# Side-chain chemistry at an antibody interface with YodB

The bacterial transcriptional regulator YodB presented a mixed chemical problem. Its largely helical site placed aromatic and aliphatic side chains near acids and a lysine, so an antibody had to cover nonpolar surface while accommodating charges of both signs. All structures and binding effects described here were computed, not measured.

Target sequence: MPDKIPTPGSPVRGSKTGKPIMALFDLLGRSWALGVIWQLSNGPKTFRDLQSACEGVSPTVLNRRLKELKASAIVAHDGNGYHLTDTGKALFSLLQPFGPWAIDWAKTLEERDTLPDA

Starting antibody Fv: VH: EVQLLESGGGLVQPGGSLRLSCAASGFTFRNYAMSWVRQAPGKGLEWVSSIRRKPTVTYYADSVKGRFTISRDNSKNTLYLQMNSLRAEDTAVYYCAREGPLSSPSADALDVWGQGTTVTVSS VL: QAVLTQPASLSASPGASASLTCTLRSGLNIEYSTVYWYQQKPGSPPQYLLRYKSDSDKQQGSGVPSRFSGSKDASANAGILLISGLQSEDEADYYCMIDTLYGLVFGGGTKLTVL

Backbone model:
Amino acid sequence: MPDKIPTPGSPVRGSKTGKPIMALFDLLGRSWALGVIWQLSNGPKTFRDLQSACEGVSPTVLNRRLKELKASAIVAHDGNGYHLTDTGKALFSLLQPFGPWAIDWAKTLEERDTLPDA
Amino acid sequence: EVQLLESGGGLVQPGGSLRLSCAASGFTFRNYAMSWVRQAPGKGLEWVSSIRRKPTVTYYADSVKGRFTISRDNSKNTLYLQMNSLRAEDTAVYYCAREGPLSSPSADALDVWGQGTTVTVSS
Amino acid sequence: QAVLTQPASLSASPGASASLTCTLRSGLNIEYSTVYWYQQKPGSPPQYLLRYKSDSDKQQGSGVPSRFSGSKDASANAGILLISGLQSEDEADYYCMIDTLYGLVFGGGTKLTVL
């Protein structure tokens, strides 16, 4: 069964009372939610373009994520396809520094790996 | 004395295949991420693909995804690029490049480049 | 919808300074990116010059003269390569690059002519 759309004021993962930050994290933590937001930061995309950009995610998963993001006022859909709303663009600007941070973080983890001696 | 030497370029028809090699010397190859970058005649640089120290961790430009495969053989100090379903727009000089030292966070500097190998895709 | 935009050409006199720009598309913020710079002379592979993220997070490439420096113009959403004291051997193509979540992206390159 599909999960309930995380909504501030309703129970969500990490908050029985639906604290707004935890409702946001519950939404963004769903498969491909952040991936969709990142892809749409490059401009509007059709469903097929999004599916391709998200590594061929299943239509069922992608459609569910898009419905959730639309219900949360982050994404909208019109004749040119899916796009970030003004609210979605504001959210992306807050998320953007995580990109370079995560690249550096991945390299930190790579440095810590011990390779077997040959 | 760090050196990268590409080979395997040539003339090929559209739809054909080529395998490029890059022989590395003068450094501990297995400790470095590696990239392929290409340059079409009279054009700028275009990133093609990268491979991390762990050979299963690979990245591709959208223009080559599904057609090209990057790989490495750490026992032979060699980087490879298998190019399938070649198109006219794949015509370029292909450079092998090393990412900068792992001890420098945020360092994606391609600090050592090979001389390049030419791939021509034409009827 | 190029991610990085560079002017196609720039001319400057020997001894003068050249300021090469690398503009990041709207929707992304150059302040979060490390900008890498490469020099390429005809018939040769590119050579790494330097990287710049901030005054506290920058690196000069090995053997690269200090007259090459990096900076950013936040209001223009751009990385800057400054070459001071121009010499004839600085005539080359110059590329900027950033690491993105989708891989590495190069600018289109600027041909610097010293005359």

The prefixes H: and L: mark the antibody's heavy and light chains, and unprefixed residues belong to YodB. Numbering runs sequentially along each chain rather than following an antibody scheme.

## Round 1: L:Y102F

The model indicated that L:Y102F left binding about the same. In CDR-L3, either ring lay against W38 and Q39, suggesting that the hydroxyl added little. Although L:G27 gained a backbone hydrogen bond to Q96, the starting design remained the best so far.

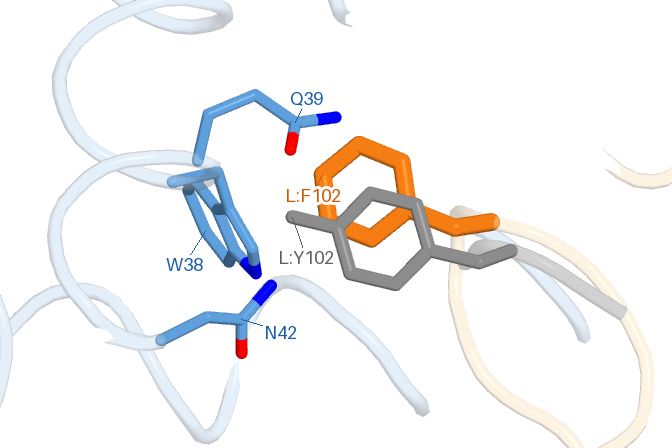
L:Y102F beside W38, Q39 and N42, with the old side chain gray, the new one orange and target residues blue. Throughout, dashed lines are the polar contacts of just the one model drawn; a bond that most other predictions lack is treated as absent in the text.

## Round 2: H:R52K

Following H:R52K, the antibody was predicted to bind less tightly. The CDR-H2 arginine had formed a salt bridge with E110 and rested against K107 despite their like charges. Lysine kept the charge but could not be placed reliably, hinting that arginine's reach or broad guanidinium group mattered. Arginine stayed.

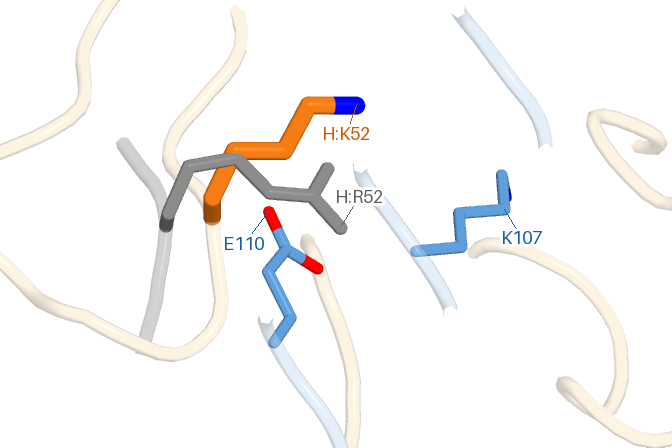
H:R52K with target residues K107 and E110.

## Round 3: H:P101L

On this prediction, H:P101L made binding stronger. Proline in CDR-H3 had made no consistent target contact, whereas leucine lay against E111. Its neighbor H:L102 gained contact with K107 and a backbone hydrogen bond to E111, although H:D108 now sat near the similarly charged D104. Removing proline's backbone constraint may have let the loop settle more closely. This became the best design so far.

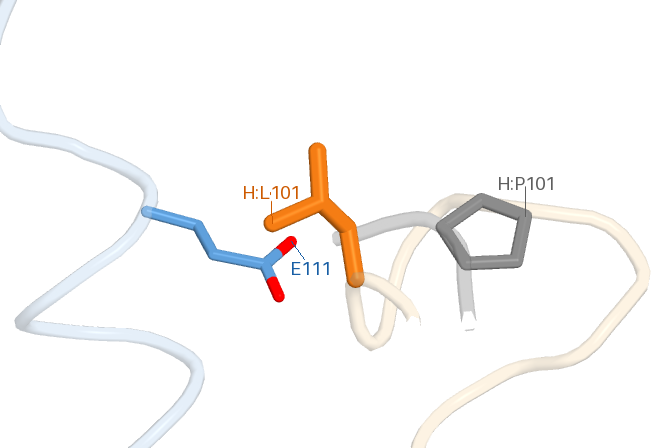
H:P101L with target residue E111.

## Round 4: L:D99E

The computed effect of L:D99E was favorable for binding. Both acids at this CDR-L3 position touched I103 and formed a salt bridge with K107, so the contacts alone did not explain the gain. Glutamate's extra methylene may have allowed a more relaxed bridge. The replacement was carried forward with H:P101L.

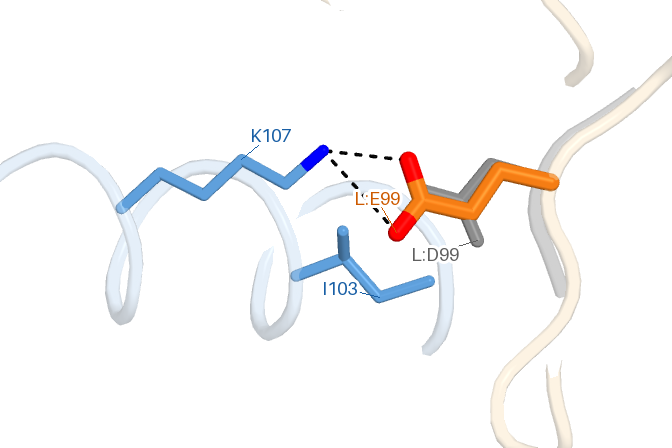
L:D99E with target residues I103 and K107.

## Round 5: H:S103D

H:S103D was a predicted loss for binding. The small, neutral serine in CDR-H3 had sat at the edge of E111. Aspartate put a negative charge beside that acid, probably causing repulsion, and serine was retained.

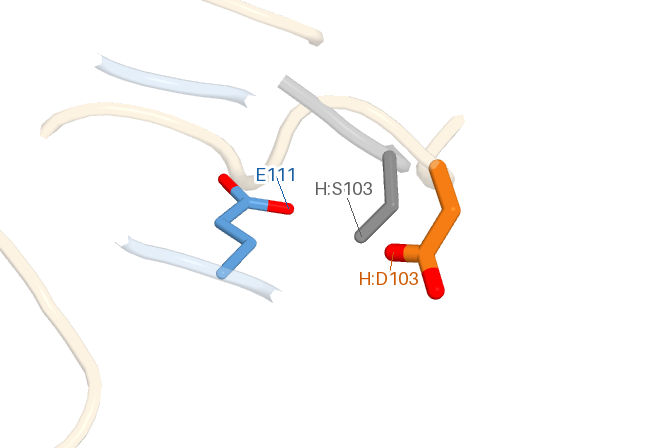
H:S103D with target residue E111.

## Round 6: H:R52Y

According to the model, H:R52Y greatly weakened the interface. Tyrosine could not reproduce arginine's salt bridge with E110, and its position was uncertain. Together with the lysine result, this suggested a need for both positive charge and arginine's shape. The replacement was dropped.

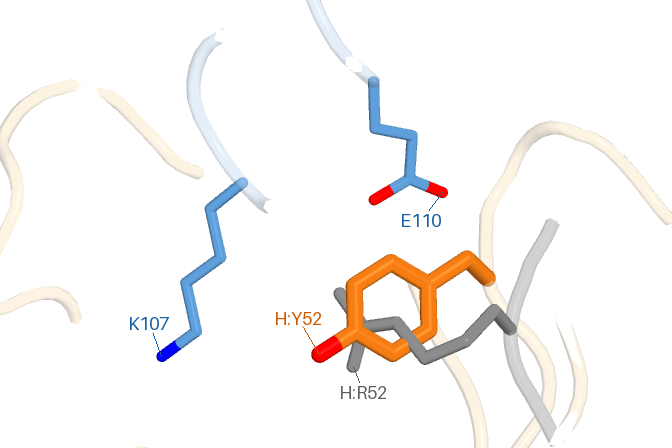
H:R52Y with target residues K107 and E110.

## Round 7: L:N29I

After L:N29I, the antibody was expected to bind about as tightly as the best design so far. This CDR-L1 residue hydrogen-bonded to Q96 through its backbone, so the bond survived the change of side chain. Isoleucine added packing against Q96 without evident benefit, and asparagine stayed.

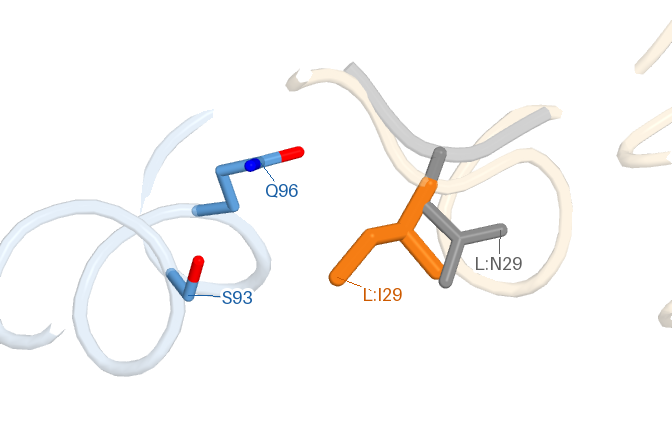
L:N29I with target residues S93 and Q96.

## Round 8: H:D108G

As modelled, H:D108G made binding stronger. The CDR-H3 aspartate had packed against K107 and formed a salt bridge with it, but had also lain near the acidic D104. Glycine only grazed K107.

Relief of repulsion may have outweighed the lost bridge, especially since L:E99 also paired with K107. Glycine's backbone freedom could have contributed too. The replacement joined the best design so far.

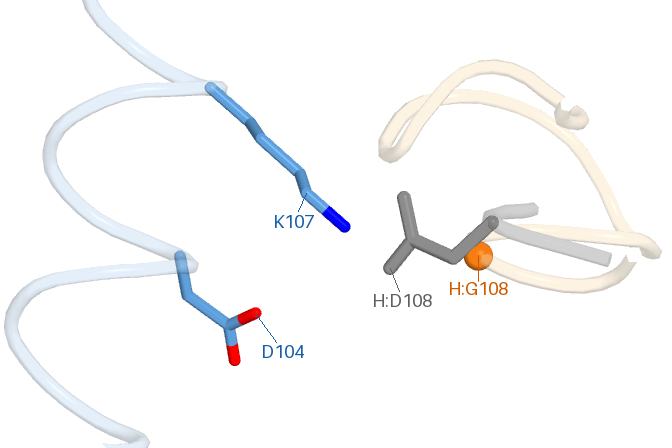
H:D108G with target residues D104 and K107.

## Round 9: L:E99W

The predicted effect of L:E99W was unfavorable for binding. Glutamate's salt bridge with K107 disappeared, and tryptophan, despite its size, scarcely met I103 or K107. H:L102 gained packing against E111, but hydrogen bonds from H:S103 to E111 and from L:R25 to the S41 backbone were lost. The bulky ring may therefore have disturbed the wider fit. Glutamate was kept.

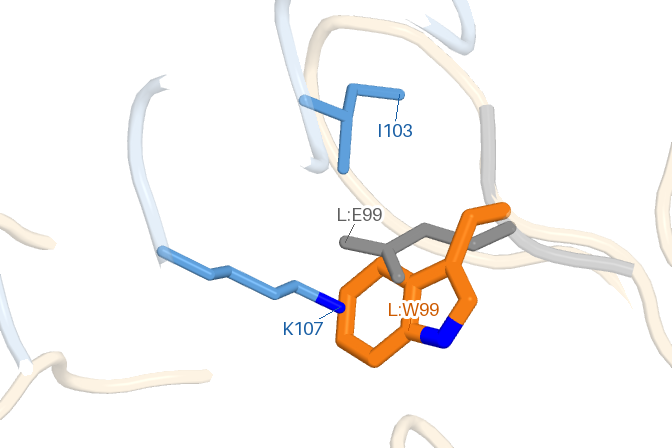
L:E99W with target residues I103 and K107.

## Round 10: H:F27S

H:F27S was roughly binding-neutral in the calculation. The CDR-H1 phenylalanine had only brushed D117, and serine made no lasting target contact, so there was apparently little to lose. The replacement was not adopted.

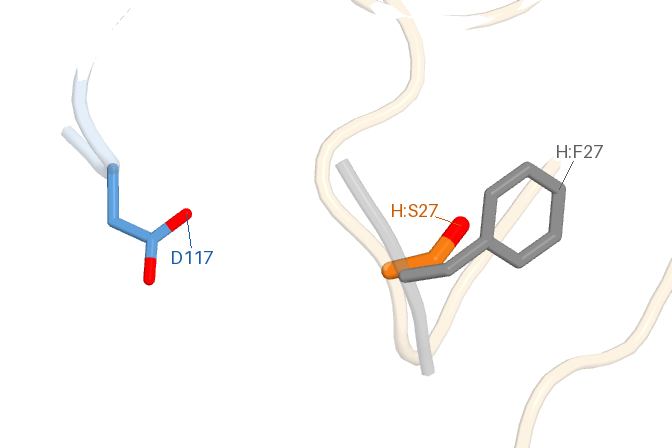
H:F27S with target residue D117.

## Round 11: H:F27W

The model suggested that H:F27W left binding essentially intact. The larger ring did not turn phenylalanine's glancing contact with D117 into a stable one. With both smaller and larger residues tolerated, this side chain seemed peripheral to binding. Phenylalanine remained.

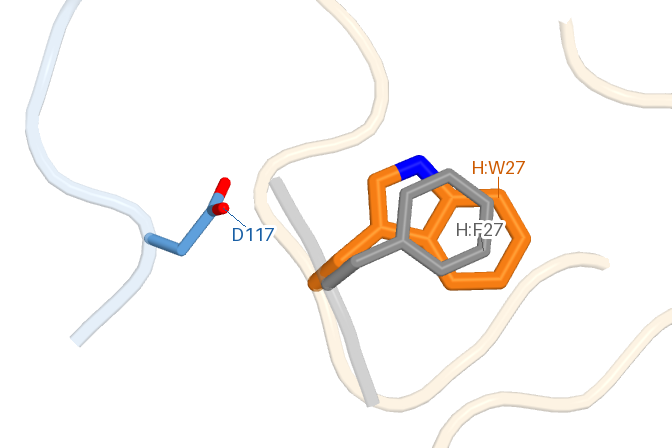
H:F27W with target residue D117.

## Round 12: H:R53L

Following H:R53L, predicted binding was about as tight as before. The CDR-H2 arginine had packed against E110, hydrogen-bonded to its backbone and to T114, and formed a salt bridge with D113. Leucine simply lay against E110 and T114. Meanwhile, H:N31 exchanged a hydrogen bond to the L115 backbone for packing, and H:T28 lost a hydrogen bond to D117.

Nonpolar contact may have compensated, or competition from water may have made those polar bonds worth little. Arginine was retained.

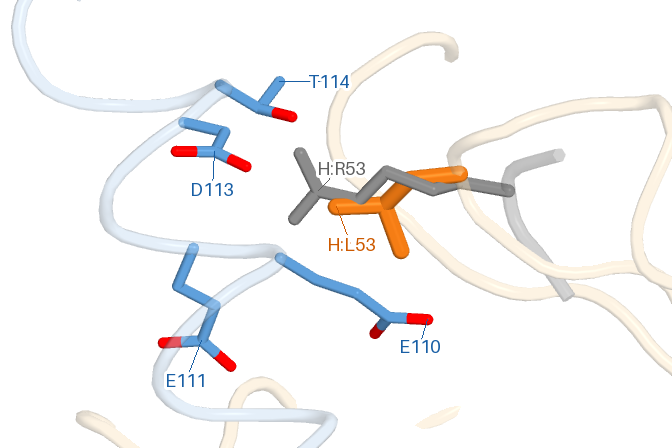
H:R53L with target residues E110, E111, D113 and T114.

## Round 13: H:R30S

On this prediction, H:R30S made little difference to binding. Arginine in CDR-H1 had rested against L115, while serine found no regular partner, and H:T28 lost a hydrogen bond to D117. These contacts with the target's tail appeared to contribute little. The best design so far was unchanged.

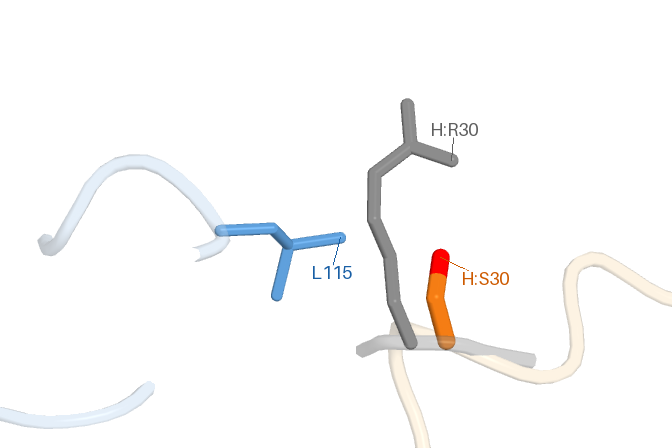
H:R30S with target residue L115.

## Round 14: H:R53K

The computed effect of H:R53K on binding was about neutral. Lysine preserved the E110 contacts and the D113 salt bridge, losing only the hydrogen bond to T114. Since leucine had also been tolerated, the conserved charge was probably not essential. Arginine again stayed.

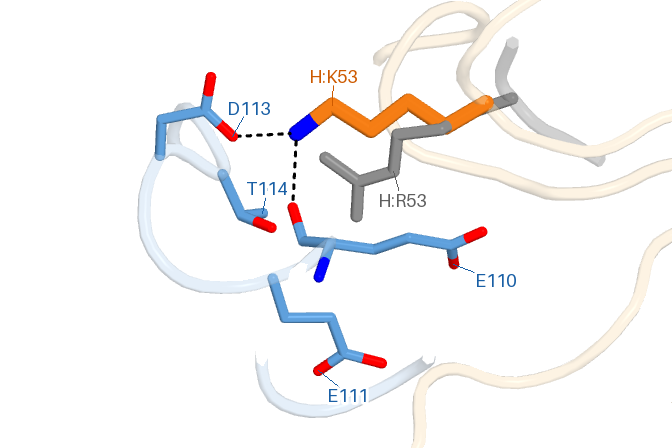
H:R53K with target residues E110, E111, D113 and T114.

## Round 15: H:L101R

H:L101R was predicted to be roughly binding-neutral. Arginine kept leucine's packing against E111, added a salt bridge to it and reached T114, but H:S103 lost a hydrogen bond to E111. These changes may have cancelled, or the main benefit may have come from replacing proline with a residue able to pack. Leucine was kept.

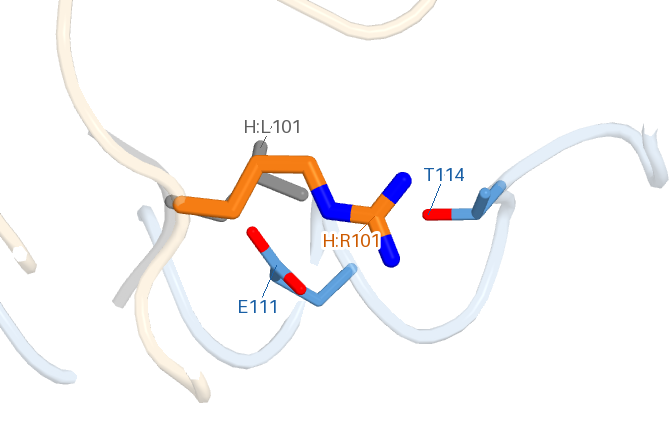
H:L101R with target residues E111 and T114.

## What this target wants from a binder

The best design overall carried H:P101L/H:D108G/L:D99E. It was predicted to bind far better than the start, with moderate confidence in the modelled interface.

Final sequence: VH: EVQLLESGGGLVQPGGSLRLSCAASGFTFRNYAMSWVRQAPGKGLEWVSSIRRKPTVTYYADSVKGRFTISRDNSKNTLYLQMNSLRAEDTAVYYCAREGLLSSPSAGALDVWGQGTTVTVSS VL: QAVLTQPASLSASPGASASLTCTLRSGLNIEYSTVYWYQQKPGSPPQYLLRYKSDSDKQQGSGVPSRFSGSKDASANAGILLISGLQSEDEADYYCMIETLYGLVFGGGTKLTVL

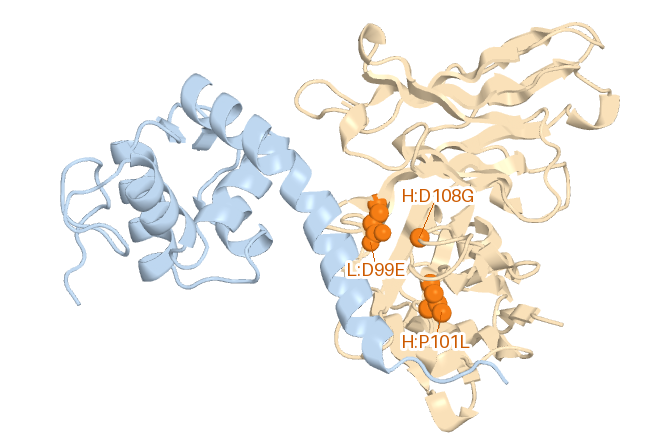
The final complex, with YodB pale blue, the antibody pale orange and side chains that differ from the start as orange spheres.

The predictions favored careful charge placement along the helix from I103 to E111. They preferred arginine at H:52, paired with E110, and glutamate at L:99, paired with K107, which also formed a salt bridge with H:E99. In CDR-H3, they favored leucine or arginine at H:101 against E111, neutral serine at H:103 and glycine at H:108.

The light chain covered the nonpolar surface, with L:L101 against W38, G99 and I103, L:L28 against F92 and L:Y32 against P97, although these positions were not varied. Either tyrosine or phenylalanine served at L:102, and H:27, H:30, H:53 and L:29 tolerated the replacements tried.

The predictions argued against lysine or especially tyrosine at H:52, tryptophan at L:99, proline at H:101, and aspartate at H:103 or H:108, where it lay beside one of the target's own acids.